# Minibinder for the STAS/SEC14 domain-containing protein from *Sphingomonas*

Target, STAS/SEC14 domain-containing protein: MMPSLTAHGILVWINYWRRMESGTYDLQATCSGERIVATLAGFFSQSEVSAYASEAERLIRHGFARHRGYRMLIDVSDCAIQSQDVIEAFARHVAAVPRARRLAVVAGSAVARMQISRVLNRPGIELFDSLSDATAWLDTA

Starting binder, the first parent sequence: SKKKVIRLLKKLIKTIKKIKKDNPKNAELLDKYIESTESILDTYQDDDESNDDVKKQGKKVARTVLLNFPGSHSDEIEDILDELDN

Every effect reported here rests on how a structure prediction model scores the interface, and the structures are modelled too; nothing has been measured.

## Helix 4

The first variant carries Asp82 to Ala. Asp82 sits on the binder's last helix and has no lasting contact with the target. This replacement, applied to the binder, is predicted to yield a binder equivalent to the parent sequence, which therefore stays as it is. Ala82 has no lasting contact either. The likely reason is simple: a charge that meets nothing on the target can be removed at little cost.

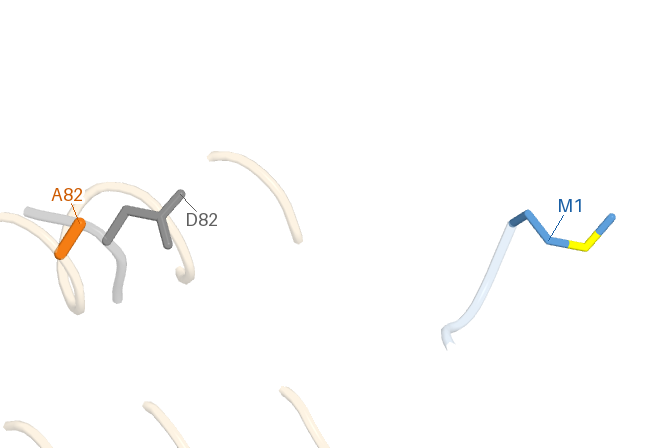
Asp82 to Ala in close-up, with the old side chain in gray, the new one in orange and the target's Met1 in blue. Only one of the repeated predictions is pictured each time, with dashes for its possible hydrogen bonds; the text goes by what most predictions agree on, which may be fewer bonds.

## Along helix 2

The next variant has Asp46 to Glu, near the end of helix 2. In the parent sequence, Asp46 forms a salt bridge with the target's Arg118. Introducing Glu46 is predicted to leave binding to the target intact, and the parent sequence is kept. Glu46 makes the same salt bridge, while the binder's Glu35 newly rests against target Ser83. Both acids carry the negative charge that suits an arginine, which probably explains why the longer side chain changes so little.

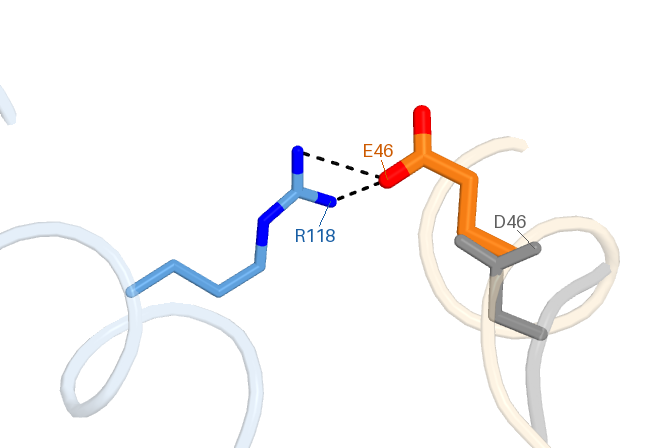
Asp46 to Glu, shown with the target's Arg118.

Thr43 to Phe comes next, one turn earlier on the same helix. Thr43 packs against Val111 and Met114 of the target. The Phe43 variant is expected to show binding on par with the parent sequence, which is not replaced. Phe43 itself makes only light contact with target Met114 and Arg118. Around it, the binder's Asp42 gains a salt bridge with Arg118 and Glu35 meets Ser83, but Tyr33 and Thr64 both let go of target Met20. A plausible reading is that the larger aromatic ring finds no good use here, and that the gains and losses nearby roughly cancel.

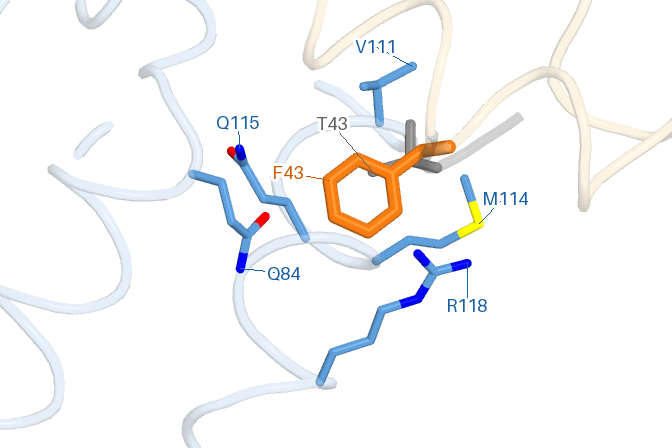
Thr43 to Phe, with Gln84, Val111, Met114, Gln115 and Arg118 of the target.

Leu29 to Val lies near the start of helix 2, where Leu29 only grazes the target's Met20. Following this replacement, predicted binding to the target is unaltered, and the parent sequence carries on. Val29 now lies against target Trp17 and Glu21, and the binder's Thr64 moves its contact from Met20 to Tyr16. Since valine is also hydrophobic, though smaller, it can probably fill much the same role at this edge.

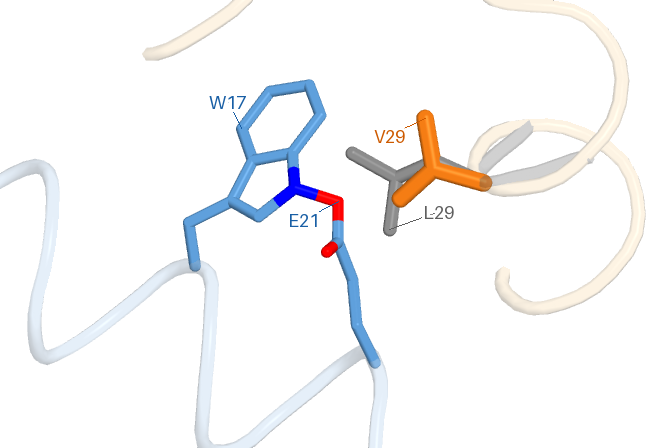
Leu29 to Val, with the old binder laid onto the new pose and the target's Trp17 and Glu21 shown.

Position 43 is then changed from Thr to Trp, starting again from the threonine that touches target Val111 and Met114. Compared with the parent sequence, Trp43 is predicted to reduce affinity for the target, and it is not carried forward. Trp43 reaches more of the target than threonine does, touching Val111, Met114, Gln115 and Arg118. However, the whole pose shifts. Tyr33 loses Met20, Asp46 loses its salt bridge with Arg118, and Asp53 no longer packs on Ala110. The side chain is probably too bulky for this spot, so its own contacts come at the expense of its neighbors'.

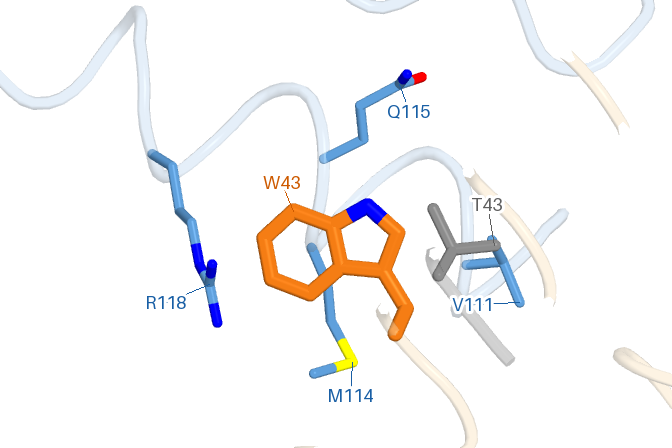
Thr43 to Trp, with the target's Val111, Met114, Gln115 and Arg118.

Glu35 to Asp falls in the middle of helix 2, where Glu35 has only a slight contact with target Ser83. This replacement, applied to the binder, is expected to yield a binder equivalent to the parent sequence, which remains in place. Asp35 packs more firmly on Ser83, but the binder's Tyr33 loses its contact with Met20. The charge is the same and only the length differs, which fits a small effect.

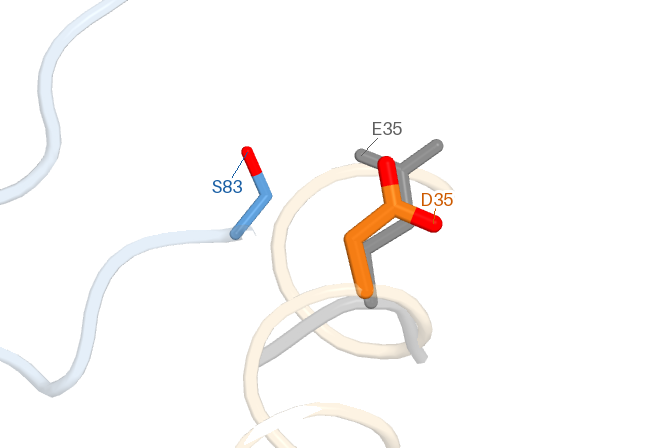
Glu35 to Asp, beside the target's Ser83.

## Where helix 2 gives way to helix 3

Ser50 to Leu is at the start of helix 3, where Ser50 barely meets the target's Ala110. Introducing Leu50 is predicted to raise binding to the target, so this variant becomes the new parent sequence. Leu50 packs on target Ala110 and Met114, while the binder's Asn68 gives up its contact with Trp17. The improvement is plausibly hydrophobic: leucine offers these two nonpolar residues a surface that the small, polar serine lacks.

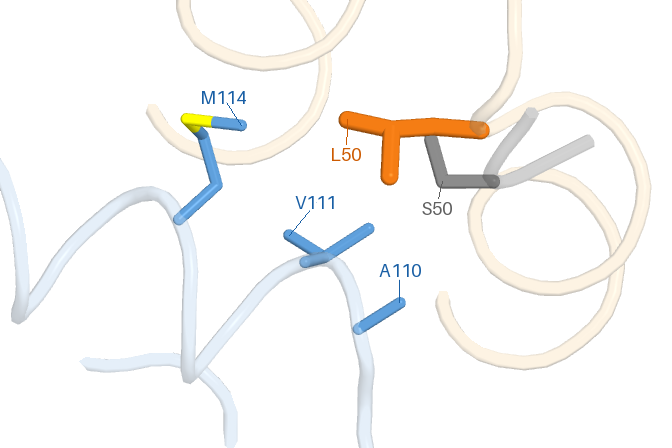
Ser50 to Leu, with Ala110, Val111 and Met114 of the target.

Asp46 to Glu is now made on the parent sequence that contains Leu50. Asp46 still packs on target Arg118 and forms a salt bridge with it. The Glu46 variant is expected to show binding on par with the parent sequence, which stays unchanged. Glu46 keeps both the packing and the salt bridge. As before, the negative charge seems to matter more than the exact length of the side chain.

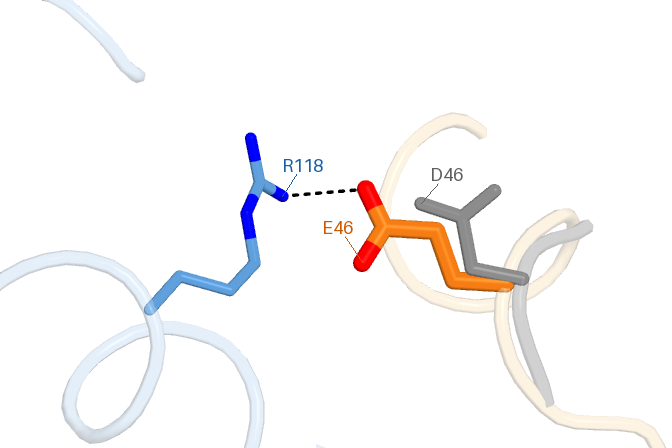
Asp46 to Glu in the binder with Leu50, shown with the target's Arg118.

Asp42 to Asn affects a helix 2 residue that sits close to target Arg118 but makes only faint contact with it. Following this replacement, predicted binding to the target is unaltered, and Asp42 is retained. In the new model, the backbone of the binder's residue 42 hydrogen-bonds to Arg118. Asparagine gives up a charge that could attract the arginine, but in this parent sequence the charge was hardly in use, so there was probably little to lose.

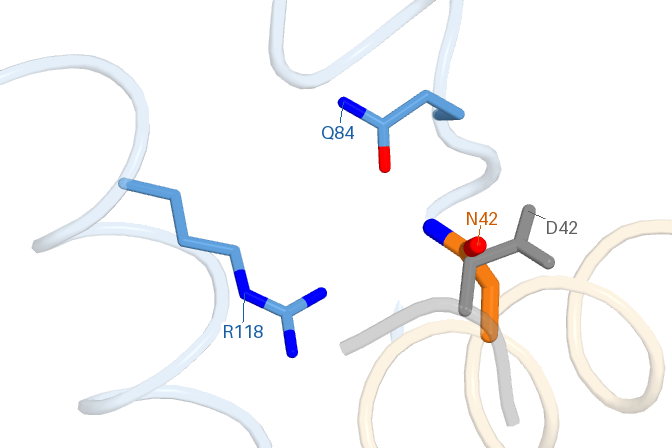
Asp42 to Asn, with the target's Gln84 and Arg118.

Glu49 to Gln is at the beginning of helix 3, and Glu49 has no steady contact with the target. Compared with the parent sequence, Gln49 is predicted to preserve affinity for the target, and it is not adopted. Gln49 makes no steady contact either. The side chains are similar in size, and the lost charge probably had no partner across the interface.

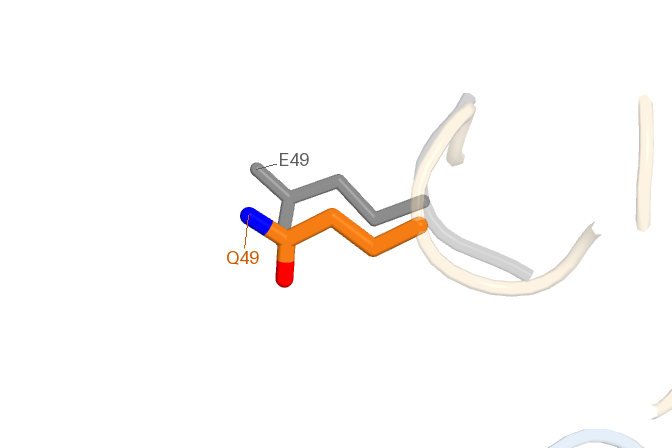
Glu49 to Gln, with the old binder laid onto the new pose; no target residue is close enough to be drawn.

Asp53 to Asn is one turn further into helix 3. Asp53 is richly connected: it hydrogen-bonds to target Ser109 and to the backbone of Ala110 and Val111, and packs on all three residues. Asn53, applied to this binder, is predicted to yield a much looser binder of the target, and the parent sequence is kept. The model no longer settles on a placement it can trust, so there are no new contacts to interpret. Asparagine is close to aspartate in size but has no negative charge, which suggests that the charge is important to this cluster of hydrogen bonds.

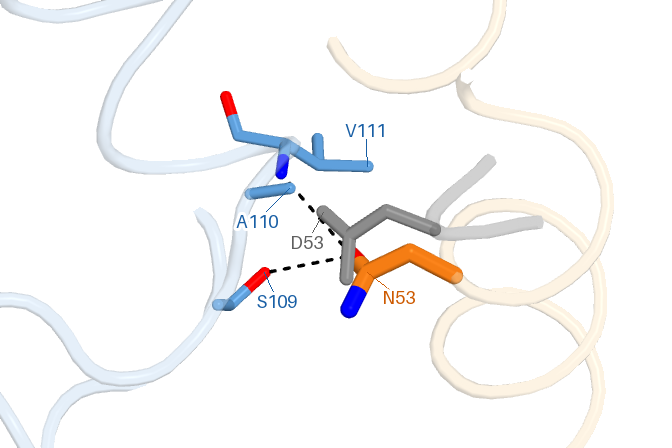
Asp53 to Asn, with Ser109, Ala110 and Val111 of the target.

## The middle of helix 2

Thr43 to Ile returns to the position facing target Val111 and Met114, now with Leu50 present. Introducing Ile43 is predicted to raise binding to the target, and the variant becomes the parent sequence. Ile43 packs on Val111, Met114, Gln115 and Arg118, and the binder's Asp42 gains a salt bridge with Arg118. That salt bridge also appeared with Phe43, without a predicted gain, so it is unlikely to be the whole explanation. A better guess is that isoleucine adds hydrophobic surface without the bulk of an aromatic ring.

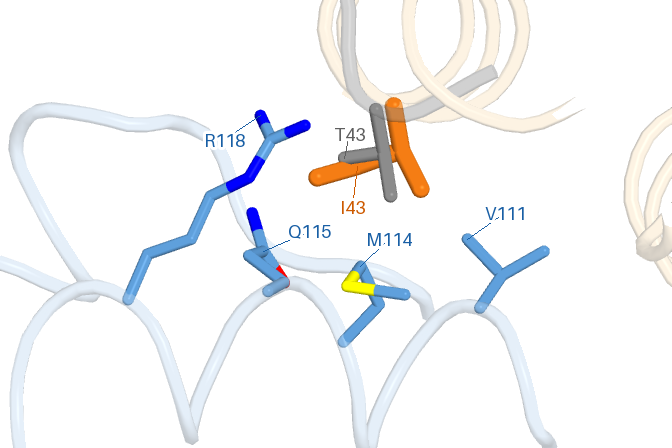
Thr43 to Ile, with the target's Val111, Met114, Gln115 and Arg118.

Glu35 to Gly removes the side chain that lies lightly against target Ser83. The Gly35 variant is predicted to show stronger binding than the parent sequence, and it takes over that role. Gly35 itself only brushes Gln82 and Ser83. The other changes are at a distance: the binder's Lys32 now packs on target Phe44 and Ser39 hydrogen-bonds to Gln115, while Leu67 loses Trp13. Asp35, which kept the charge, brought no predicted gain, so losing the charge, the bulk or both may help. The contacts do not settle which.

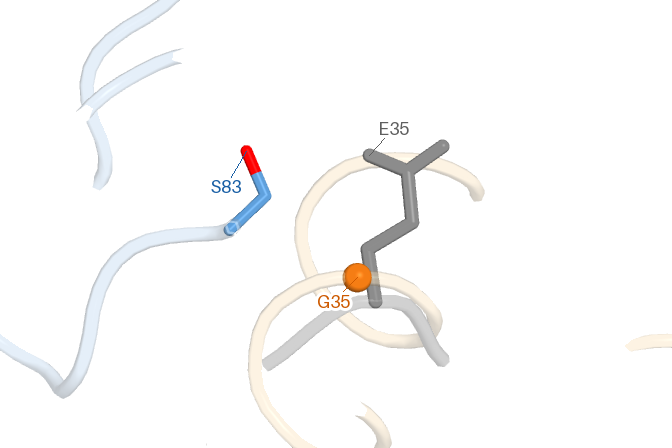
Glu35 to Gly, beside the target's Ser83.

## The loop after helix 2 and the far part of helix 3

Asp47 to Tyr is in the loop that follows helix 2, where Asp47 only just reaches target Met114. Following this replacement, predicted binding to the target is unaltered, and Asp47 remains. Tyr47 does pack on Met114, as a large aromatic side chain can. Why this added contact brings no predicted benefit is not clear from the model.

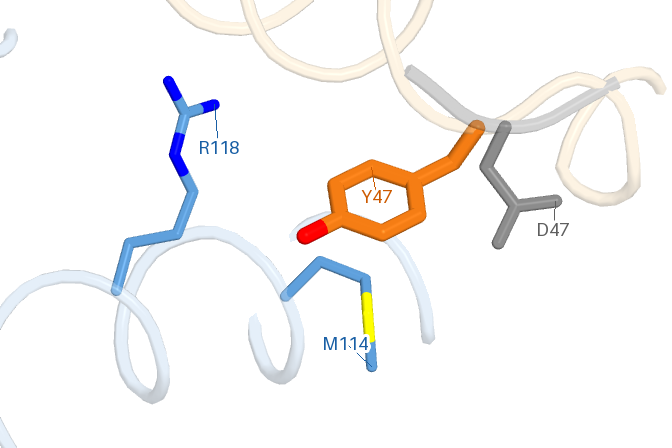
Asp47 to Tyr, with the old binder laid onto the new pose and the target's Met114 and Arg118 shown.

Asn68 to Gln is toward the far end of helix 3. Asn68 packs on target Arg19 and hydrogen-bonds to its backbone. Compared with the parent sequence, Gln68 is predicted to preserve affinity for the target, and Asn68 stays. Gln68 leaves Arg19, packs on Trp17 and Glu21, and hydrogen-bonds to Glu21. One set of polar contacts appears to be traded for another of similar value.

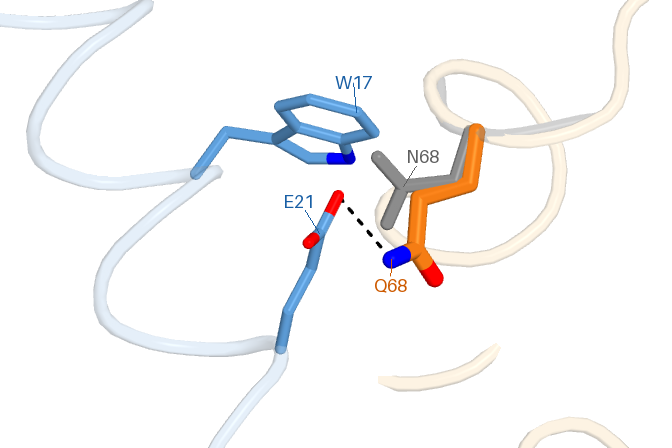
Asn68 to Gln, with the old binder laid onto the new pose and the target's Trp17 and Glu21 shown.

Asn68 to His starts from the same contacts with target Arg19. His68, applied to this binder, is predicted to yield a binder equivalent to the parent sequence, which again stands. His68 hydrogen-bonds to the backbone of Trp17 and to Glu21, and packs on Arg18 and Glu21. Histidine is also polar, so a similar exchange of partners probably explains the result.

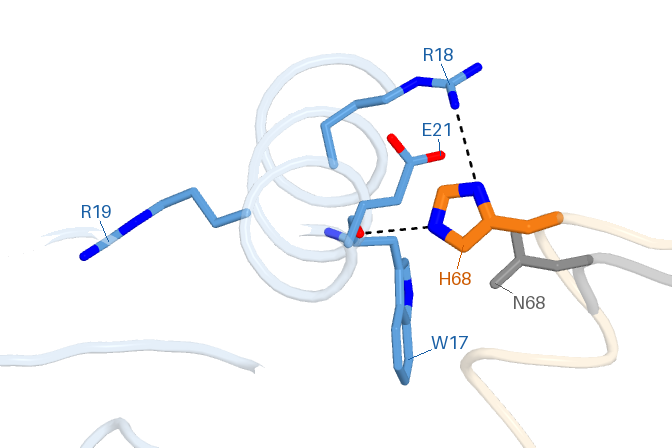
Asn68 to His, with Trp17, Arg18, Arg19 and Glu21 of the target.

## The resulting design

The best design is the parent sequence with Leu50, Ile43 and Gly35. It is predicted to bind far better than the starting binder, and its modelled interface is a confident one.

Final binder: SKKKVIRLLKKLIKTIKKIKKDNPKNAELLDKYIGSTESILDIYQDDDELNDDVKKQGKKVARTVLLNFPGSHSDEIEDILDELDN

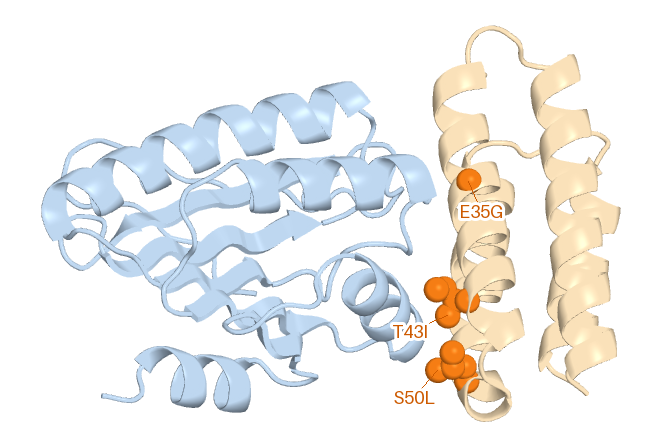
The whole final complex, with the target in pale blue, the binder in pale orange and the side chains that differ from the start as orange spheres.

## What this target wants from a binder

The predictions favor an acid at binder position 53, where Asp53 meets target Ser109, Ala110 and Val111. Its uncharged near-twin, asparagine, is predicted to be the most damaging replacement seen. Position 46 also suits an acid facing target Arg118, and aspartate and glutamate are predicted to serve equally well.

Between these acids, the target's Ala110, Val111 and Met114 favor compact hydrophobic side chains: leucine at position 50 and isoleucine at 43. At 43, phenylalanine brings no predicted gain and tryptophan is predicted to do harm, so bulky aromatics are best avoided there. At position 35, glycine is favored over glutamate, and aspartate offers no predicted advantage, though the cause remains uncertain.

Other positions look forgiving in the predictions. Position 29 accepts leucine or valine, 68 accepts several polar side chains, and the single replacements tried at 42, 47, 49 and 82 change little. In the final model, Lys32 also pairs with target Glu48, and Ser36 and Ser39 hydrogen-bond to the target's backbone. None of these three was varied, so their importance is untested. More contact is not a reliable guide by itself: Trp43 and Tyr47 both gain contacts without any predicted benefit.